# Shaping a minibinder for an XRE family transcriptional regulator

The starting design is a 66-residue minibinder with two helices, and modelling finds no reliable way to seat it on its target, an XRE family transcriptional regulator from Anaerotruncus. Every structure and every effect on binding described here is computed, not measured.

Target sequence: MNRLPNKPQYNEDYKTFSEIVTQYMREKGITQAALAQKSKLSKTTISRICRDSNDKGSTYQADSAGLVMAVSVGLGLSVKEKDMLMLAAFPEQAFWNDILENHMDIDDANALLYEQGYPLLGNNNEE

Starting binder sequence: GLTPEQRRAFAARRLTPRLMILSALLDILIDDAEEGGPGAESARILIPEVEEDMRDVIRELEEVRA

This is the structural model for those sequences.
Amino acid sequence: MNRLPNKPQYNEDYKTFSEIVTQYMREKGITQAALAQKSKLSKTTISRICRDSNDKGSTYQADSAGLVMAVSVGLGLSVKEKDMLMLAAFPEQAFWNDILENHMDIDDANALLYEQGYPLLGNNNEE
Amino acid sequence: GLTPEQRRAFAARRLTPRLMILSALLDILIDDAEEGGPGAESARILIPEVEEDMRDVIRELEEVRA
């Protein structure tokens, strides 16, 4: 009948990186310790990922595509599942595409990203 | 700076990452349902829920663009 618990999902980051990782862990019965072992990531890193899935308004920032790949390998994800996880890890990609399509310079791009609440590009040392 | 038209278009796009993720999930679920394995029935149950979520996101985008 149903494989997943019927939910209400309470927050607007319902398909965040951390939530997707936690969902796959639940579905596959993979513990944080097992994921750390399978991904060769530290237990501290896995713990942060899992904690952020429950912390409304706080989002774990994957610092590299390599981290996302390691988690994907550890969870045994398909290529399509890994691609979805990559989108969730770097949701600002949608705005990156728009920045290029509209030929925005770096200042206008960063004004947009700042306004939308996403990480800024380039070396943001303020003068 | 951005023109007012650019600002409106980009404000509407704050919902786009969520829509991209939902679209990717739907694609995965459709594959699962078609493969007929142990997860196929669960996928068939989830597909309309994901589609409704996507319609809600699209409705929000249309409200911002109006």
């Amino acid at each position: 009948m149903n494989r997943l618990p019927n939910k209400p999902q309470y927050n607007e980051d319902y398909k965040t990186f951390s939530e997707i990782v936690t969902q796959y862990m639940r579905e596959k019965g993979i513990t944080q310790a097992a994921l750390a072992q399978k991904s060769k990531l530290s237990k501290t890193t896995i713990s942060r990922i899992c904690r952020d899935s429950n912390d409304k308004g706080s989002t774990y920032q994957a610092d590299s595509a390599g981290l996302v790949m390691a988690v994907s390998v550890g969870l045994g994800l398909s290529v399509k599942e890994k691609d979805m996880l990559m989108l969730a890890a770097f949701p600002e990609q949608a705005f990156w595409n728009d920045i290029l399509e509209n030929h925005m310079d770096i200042d206008d791009a960063n004004a947009l990203l700042y306004e939308q609440g996403y990480p800024l590009l380039g070396n943001n040392n303020e003068e | 700076g951005l023109t007012p038209e650019q600002r409106r278009a980009f404000a509407a796009r704050r919902l786009t990452p969520r829509l991209m993720i939902l679209s990717a999930l739907l694609d995965i679920l459709i594959d699962d349902a078609e493969e007929g394995g142990p997860g196929a029935e669960s996928a068939r149950i989830l597909i309309p829920e994901v589609e409704e979520d996507m319609r809600d996101v699209i409705r929000e985008l249309e409200e911002v663009r109006a």

Each design makes substitutions in the best binder so far, called the reference, and is compared with it.

## Design 1: F10M, R13K and I28A

Helix 1 loses an aromatic ring, trades arginine for lysine and has an isoleucine trimmed, all at positions with no known partners. Is this expected to increase affinity?

Result: No; a decrease is expected. The binder's placement stays uncertain, so contacts cannot explain why.

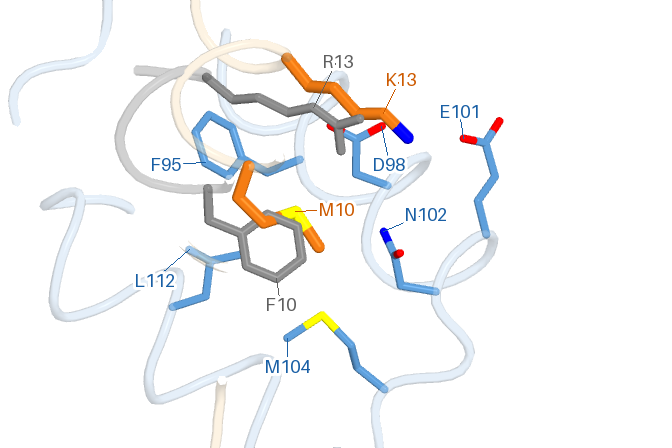
R13K and F10M, with old side chains in gray, new ones in orange, and target residues including Phe95, Asp98 and Met104 in blue. Only one of the repeated predictions is pictured each time, with dashes for its possible hydrogen bonds; some don't hold up in repeat predictions, and the text doesn't count them.

## Design 2: G1S and D53N

The binder's terminal glycine becomes serine, and helix 2 loses a negative charge. Does this make a better or a worse binder?

Result: Neither; predicted binding stays comparable, and the start remains the reference.

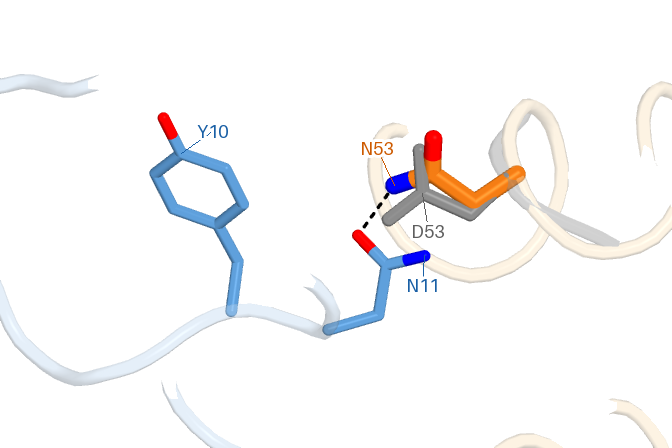
D53N with target Tyr10 and Asn11, the old binder laid onto the new pose.

## Design 3: L22I, D31H and I45W

Helix 1 takes a leucine isomer and a histidine in place of an acid, while helix 2 gains a bulky tryptophan. Worth it?

Result: Probably not; binding is predicted to fall. No dependable structure emerges to show which substitution is responsible.

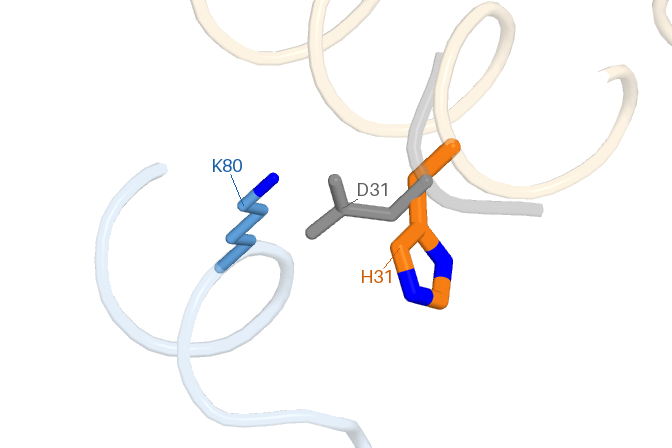
D31H with target Lys80.

## Design 4: R7G, T16S and R18N

Helix 1 gives up two arginines and the methyl group of a threonine. Would this strengthen the binder's grip?

Result: No, the modelled grip weakens. Lost positive charge or glycine's poor helix-forming tendency may contribute, though there are no reliable contacts to check.

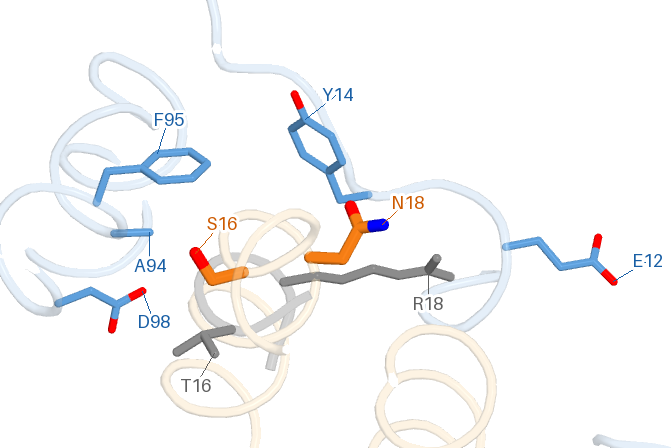
R18N and T16S with target Glu12, Tyr14, Phe95 and Asp98.

## Design 5: G1A, T16V and L25Y

The binder's first residue gains a methyl group, and helix 1 exchanges threonine for nonpolar valine and leucine for aromatic tyrosine. A help, a hindrance, or neither?

Result: Neither, really, by prediction. The binding position remains unresolved, and the substitutions are dropped.

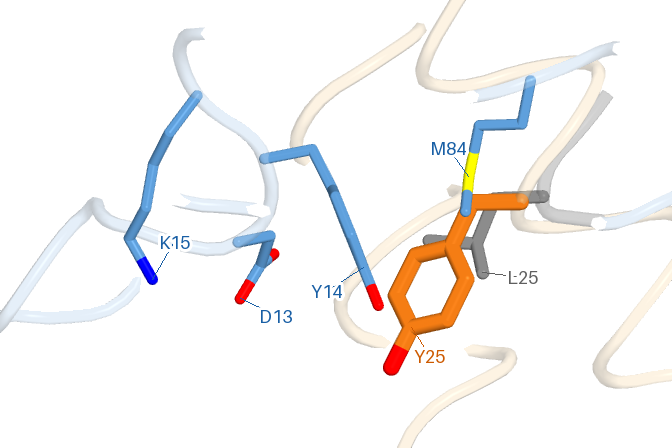
L25Y with target Asp13, Tyr14, Lys15 and Met84.

## Design 6: A24F and D53N

A small alanine in helix 1 becomes phenylalanine, and Asp53 in helix 2 is again neutralized. What is the impact on binding strength?

Result: Computed binding strength decreases. D53N also appears in the neutral design 2, so suspicion falls on the bulky Phe24, although it is never tested alone.

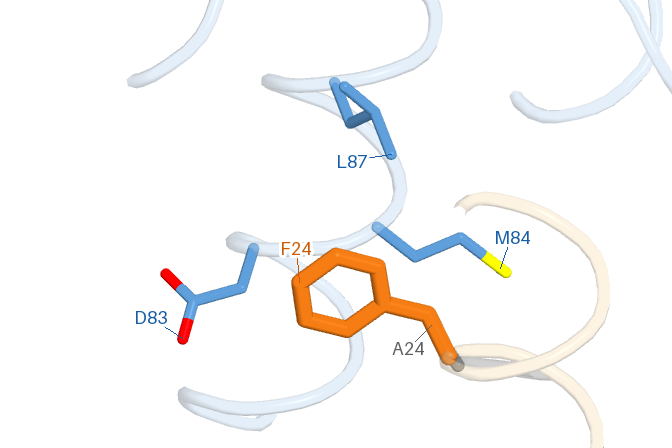
A24F with target Asp83, Met84 and Leu87.

## Design 7: R13K, I21L and L25F

Two conservative swaps in helix 1 accompany a new aromatic ring, replacing residues with no established partners. Is higher affinity expected?

Result: No; little change is expected, and the reference stands. This variant does settle onto the target. Binder Lys13 makes backbone hydrogen bonds with target Gln116 and Tyr118. Binder Leu21 rests against target Lys15, Ile20, Met84 and Ala88, and binder Phe25 against target Tyr10 and Met84. A definite placement need not mean stronger predicted binding.

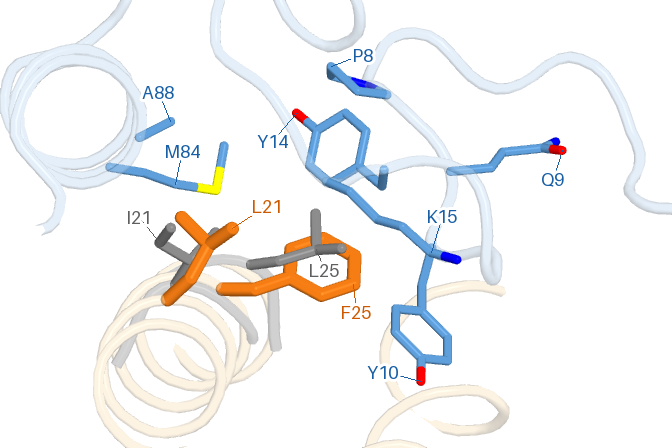
I21L and L25F with target residues including Tyr10, Lys15, Met84 and Ala88.

## Design 8: M20E, I21V and D31L

Helix 1 gains an acid at position 20, shrinks at 21 and trades an acid for leucine at 31. Is the outcome a better binder or a worse one?

Result: A worse binder is predicted. With no trustworthy placement, the cause stays open.

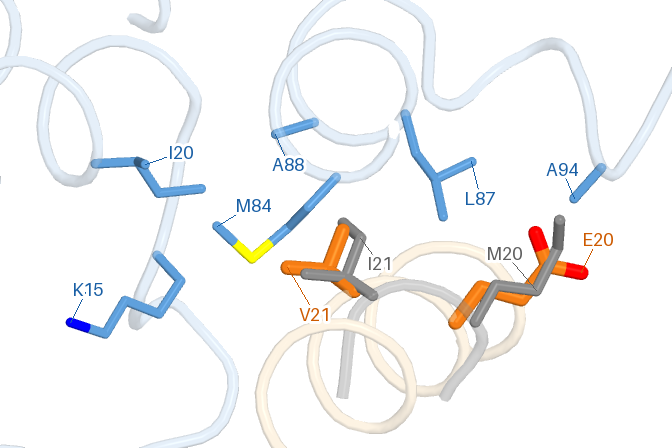
I21V and M20E with target residues including Ile20, Met84, Leu87 and Ala88.

## Design 9: G1N, T16S and S42Q

Uncharged polar side chains go into the binder's first position, helix 1 and helix 2. Are they worth having?

Result: Not for binding; no real change is expected. The binder still has no settled position, and the start remains the reference.

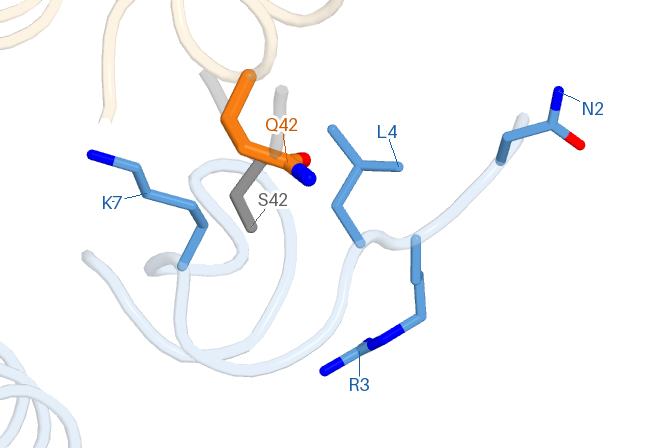
S42Q with target Asn2, Arg3, Leu4 and Lys7.

## Design 10: Q6M, P17V and E51R

Methionine and valine replace a glutamine and a proline in helix 1, and a charge reverses in helix 2. Would these tighten the binder's hold?

Result: Yes, predicted binding strengthens greatly, and this becomes the reference. Binder Met6 lies against target Met104 and binder Val17 against target Pro91, while binder Arg51 finds no lasting partner.

Proline cannot donate a backbone hydrogen bond, so replacing it may regularize helix 1, while the new nonpolar side chains suit their nonpolar neighbors. The three substitutions arrive together, so none can claim the gain alone.

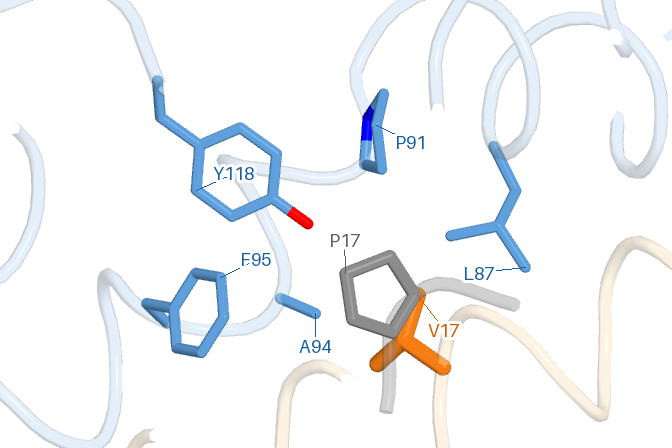
P17V with target Leu87, Pro91, Ala94, Phe95 and Tyr118.

## Design 11: G1S and L46K

Binder Gly1 grazes target Asp108, and Leu46 in helix 2 only brushes target Gln23 and Arg26. What is the verdict on serine and lysine here: help, hindrance or neither?

Result: A predicted help, and both join the reference. Binder Ser1 makes a backbone hydrogen bond with target Asp108, and binder Lys46 forms a salt bridge with target Glu19. Binder Arg18 also trades a hydrogen bond to target Thr16 for a salt bridge with target Glu12, and binder Glu35 no longer sits near the like charge of target Glu27. Better charge matching plausibly contributes.

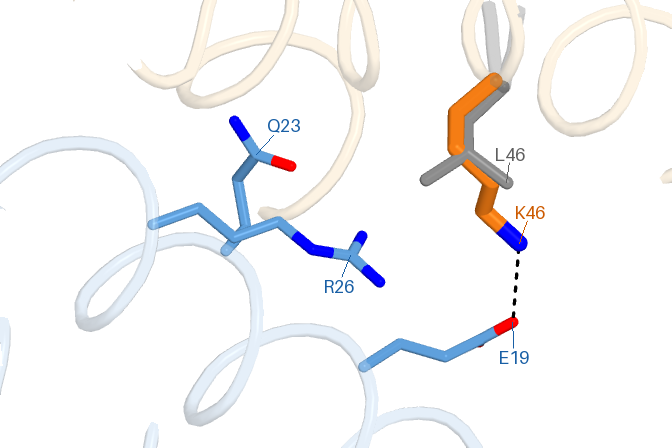
L46K with target Glu19, Gln23 and Arg26.

## Design 12: R7Q and F10R

In helix 1, Arg7 forms a salt bridge with target Glu115, and binder Phe10 nestles among target Phe95, Asp98, Ile99, Met104 and Leu112. How do glutamine and arginine affect binding strength?

Result: Predicted strength decreases sharply, and the binder sits differently. Its Gln7 has no steady partner, and its Arg10 hydrogen-bonds to the backbone of target Glu115. The likely cost is losing both a charge pair and a ring suited to a largely hydrophobic patch.

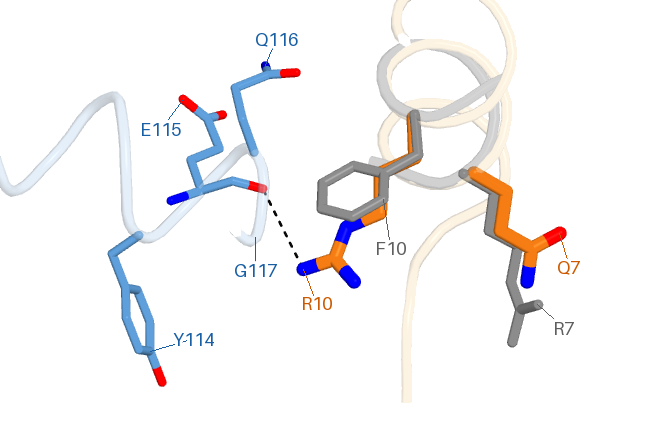
F10R and R7Q with target Tyr114, Glu115, Gln116 and Gly117, the old binder laid onto the new pose.

## Design 13: L25F and P38V

Leu25 in helix 1 lies against target Thr16, Glu19 and Ile20, while Pro38 in the binder's connecting loop leans on target Glu27. Are phenylalanine and valine expected to raise affinity?

Result: No; a decrease is expected. Binder Phe25 meets target Ile20, Gln23 and Met84, but binder Val38 scarcely reaches target Glu27. Although the binder's Arg14 and Arg18 gain hydrogen bonds, its Leu2, Met6 and Phe10 each lose some packing. Removing proline's rigidity may loosen the fit, but the two substitutions are not separated.

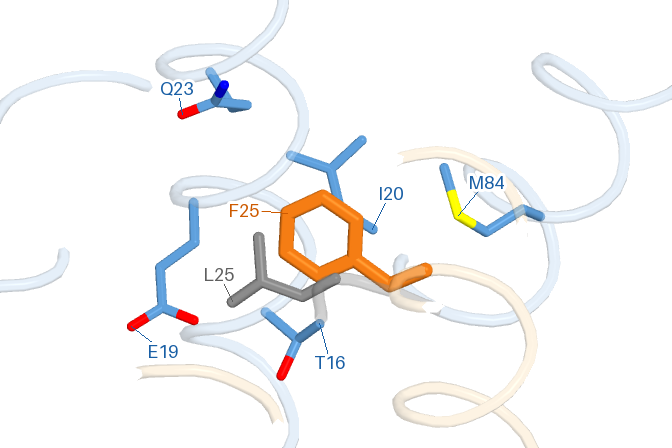
L25F with target Thr16, Glu19, Ile20, Gln23 and Met84.

## Design 14: A11W and R14N

In helix 1, Ala11 just reaches target Gln116. Binder Arg14 forms a salt bridge with target Asp13 and lies along target Phe95, Gln116 and Tyr118. Do tryptophan and asparagine make the binder better or worse?

Result: Worse, by prediction. Despite its size, binder Trp11 only skims target Gln116. Binder Asn14 hydrogen-bonds to target Gln116 and Tyr118, which probably cannot make up for arginine's charge and reach.

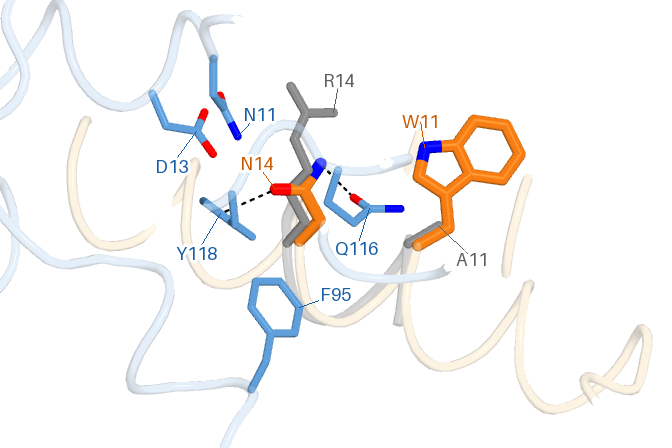
R14N and A11W with target Asp13, Phe95, Gln116 and Tyr118.

## Design 15: A40D and S42N

In helix 2, Ala40 grazes target Glu27, while binder Ser42 hydrogen-bonds to target Gln23 and rests on target Arg26. Are an acid and an amide worth introducing?

Result: Probably not; weaker binding is predicted. Binder Asn42 keeps serine's partners, but Asp40 has no steady one. Target Glu27 loses its packing with binder Pro38 and its hydrogen bond with the backbone of binder Gly39, and now lies near binder Glu35. Added negative charge may be unsettling this acidic region.

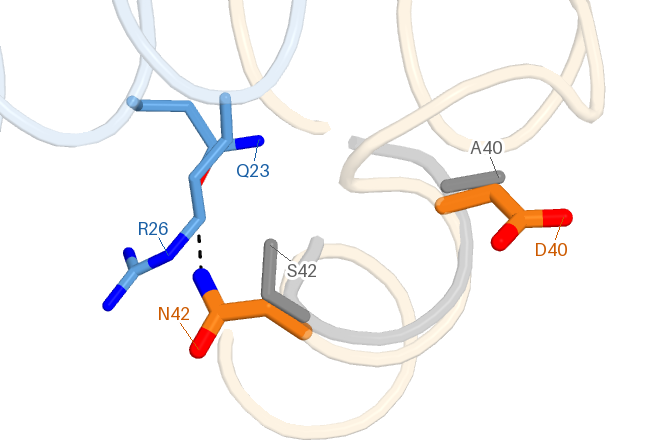
S42N and A40D with target Gln23 and Arg26.

## Design 16: R18Y and K46R

Arg18 in helix 1 forms salt bridges with target Glu12 and Asp13, as Lys46 in helix 2 does with target Glu19. Would tyrosine and arginine strengthen the grip?

Result: No, the predicted grip weakens greatly. Binder Tyr18 merely brushes target Thr16, and binder Arg46 pairs with target Glu27 instead. The binder shifts, losing contacts at its Ser1, Leu2 and Met6. Uncharged tyrosine cannot replace the salt bridges, which likely help align helix 1.

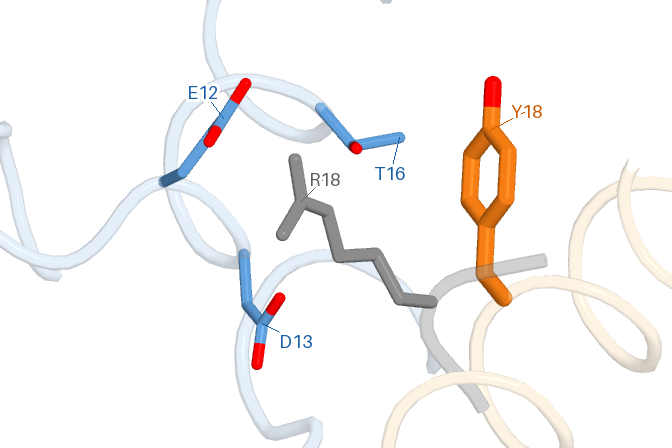
R18Y with target Glu12, Asp13 and Thr16.

## Design 17: L2M and D32I

Leu2, in the binder's opening loop, sits against target Asp108 and Leu112. Asp32 in helix 1 hydrogen-bonds to target Gln23 but lies against the like-charged target Glu27. Do methionine and isoleucine help, hinder or do neither?

Result: They are a large predicted hindrance. Binder Met2 only grazes target Glu115, and binder Ile32 touches target Gln23 and Glu27 without the hydrogen bond. Packing also thins at binder Met6, Phe10 and Pro38. These losses appear to outweigh any relief from repulsion, especially as binder Glu35 now approaches target Glu27.

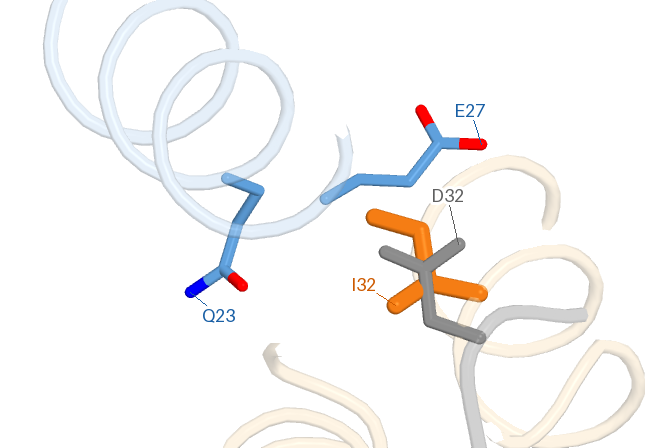
D32I with target Gln23 and Glu27.

## Design 18: M20Q and L25F

In helix 1, Met20 makes glancing contact with target Met84 and Leu87, and binder Leu25 covers target Thr16, Glu19 and Ile20. What do glutamine and phenylalanine do to binding strength?

Result: Predicted strength increases, and both are kept. Binder Gln20 settles against target Leu87. Binder Phe25 retains leucine's partners and adds target Gln23, while binder Ile28 loses contact with target Ile20 and Gln23. The ring may cover this surface more fully, but L25F also appears in the neutral design 7 and the poorer design 13, so its companions evidently matter.

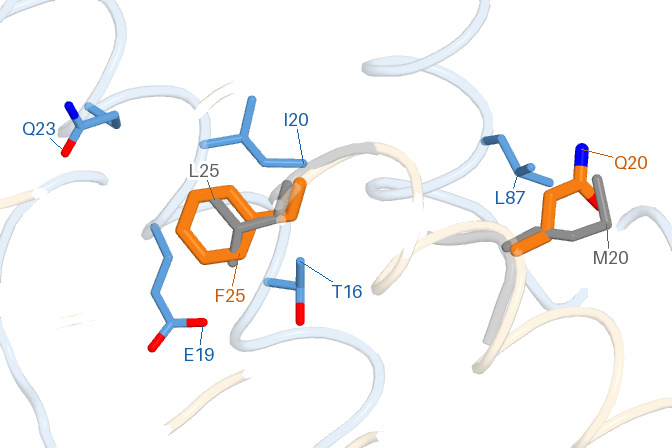
L25F and M20Q with target Thr16, Glu19, Ile20, Gln23 and Leu87.

## The final design

Design 18 is the best overall, with a confidently modelled interface and far better predicted binding than the start. It carries G1S, Q6M, P17V, M20Q, L25F, L46K and E51R.

Final binder sequence: SLTPEMRRAFAARRLTVRLQILSAFLDILIDDAEEGGPGAESARIKIPEVREDMRDVIRELEEVRA

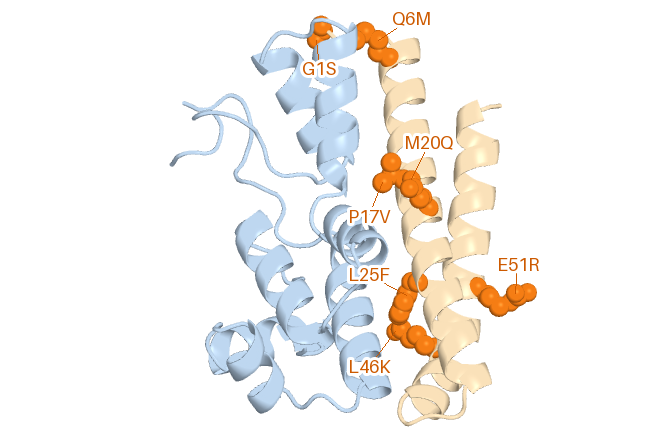
The final complex, with the target in pale blue, the binder in pale orange and side chains that differ from the start as orange spheres.

## What this target wants from a binder

The predictions favor a long first helix with a largely nonpolar face. At one end, binder Leu2, Met6 and Phe10 cover the target patch around Phe95, Met104 and Leu112. Farther along, binder Val17, Ile21, Ala24, Phe25 and Ile28 follow a strip that includes target Pro91, Leu87, Met84, Ile20 and Tyr24, with glutamine accommodated at binder position 20.

They also favor long, positive side chains facing the target's acids: binder Arg7 with target Glu115, Arg13 with Asp98, Arg14 with Asp13, Arg18 with Glu12 and Asp13, and Lys46 with Glu19. Around the turn between the helices, binder Asp32, Ser42 and the Gly39 backbone hydrogen-bond to target Gln23, while binder Pro38 rests on target Glu27.

Because substitutions come in groups, advice on single positions is an inference. Within that limit, the predictions favor keeping proline out of binder position 17, charge out of 10, bulk out of 24 and extra acid away from target Glu27, while preserving the binder's Leu2, Asp32, Pro38 and salt-bridging arginines.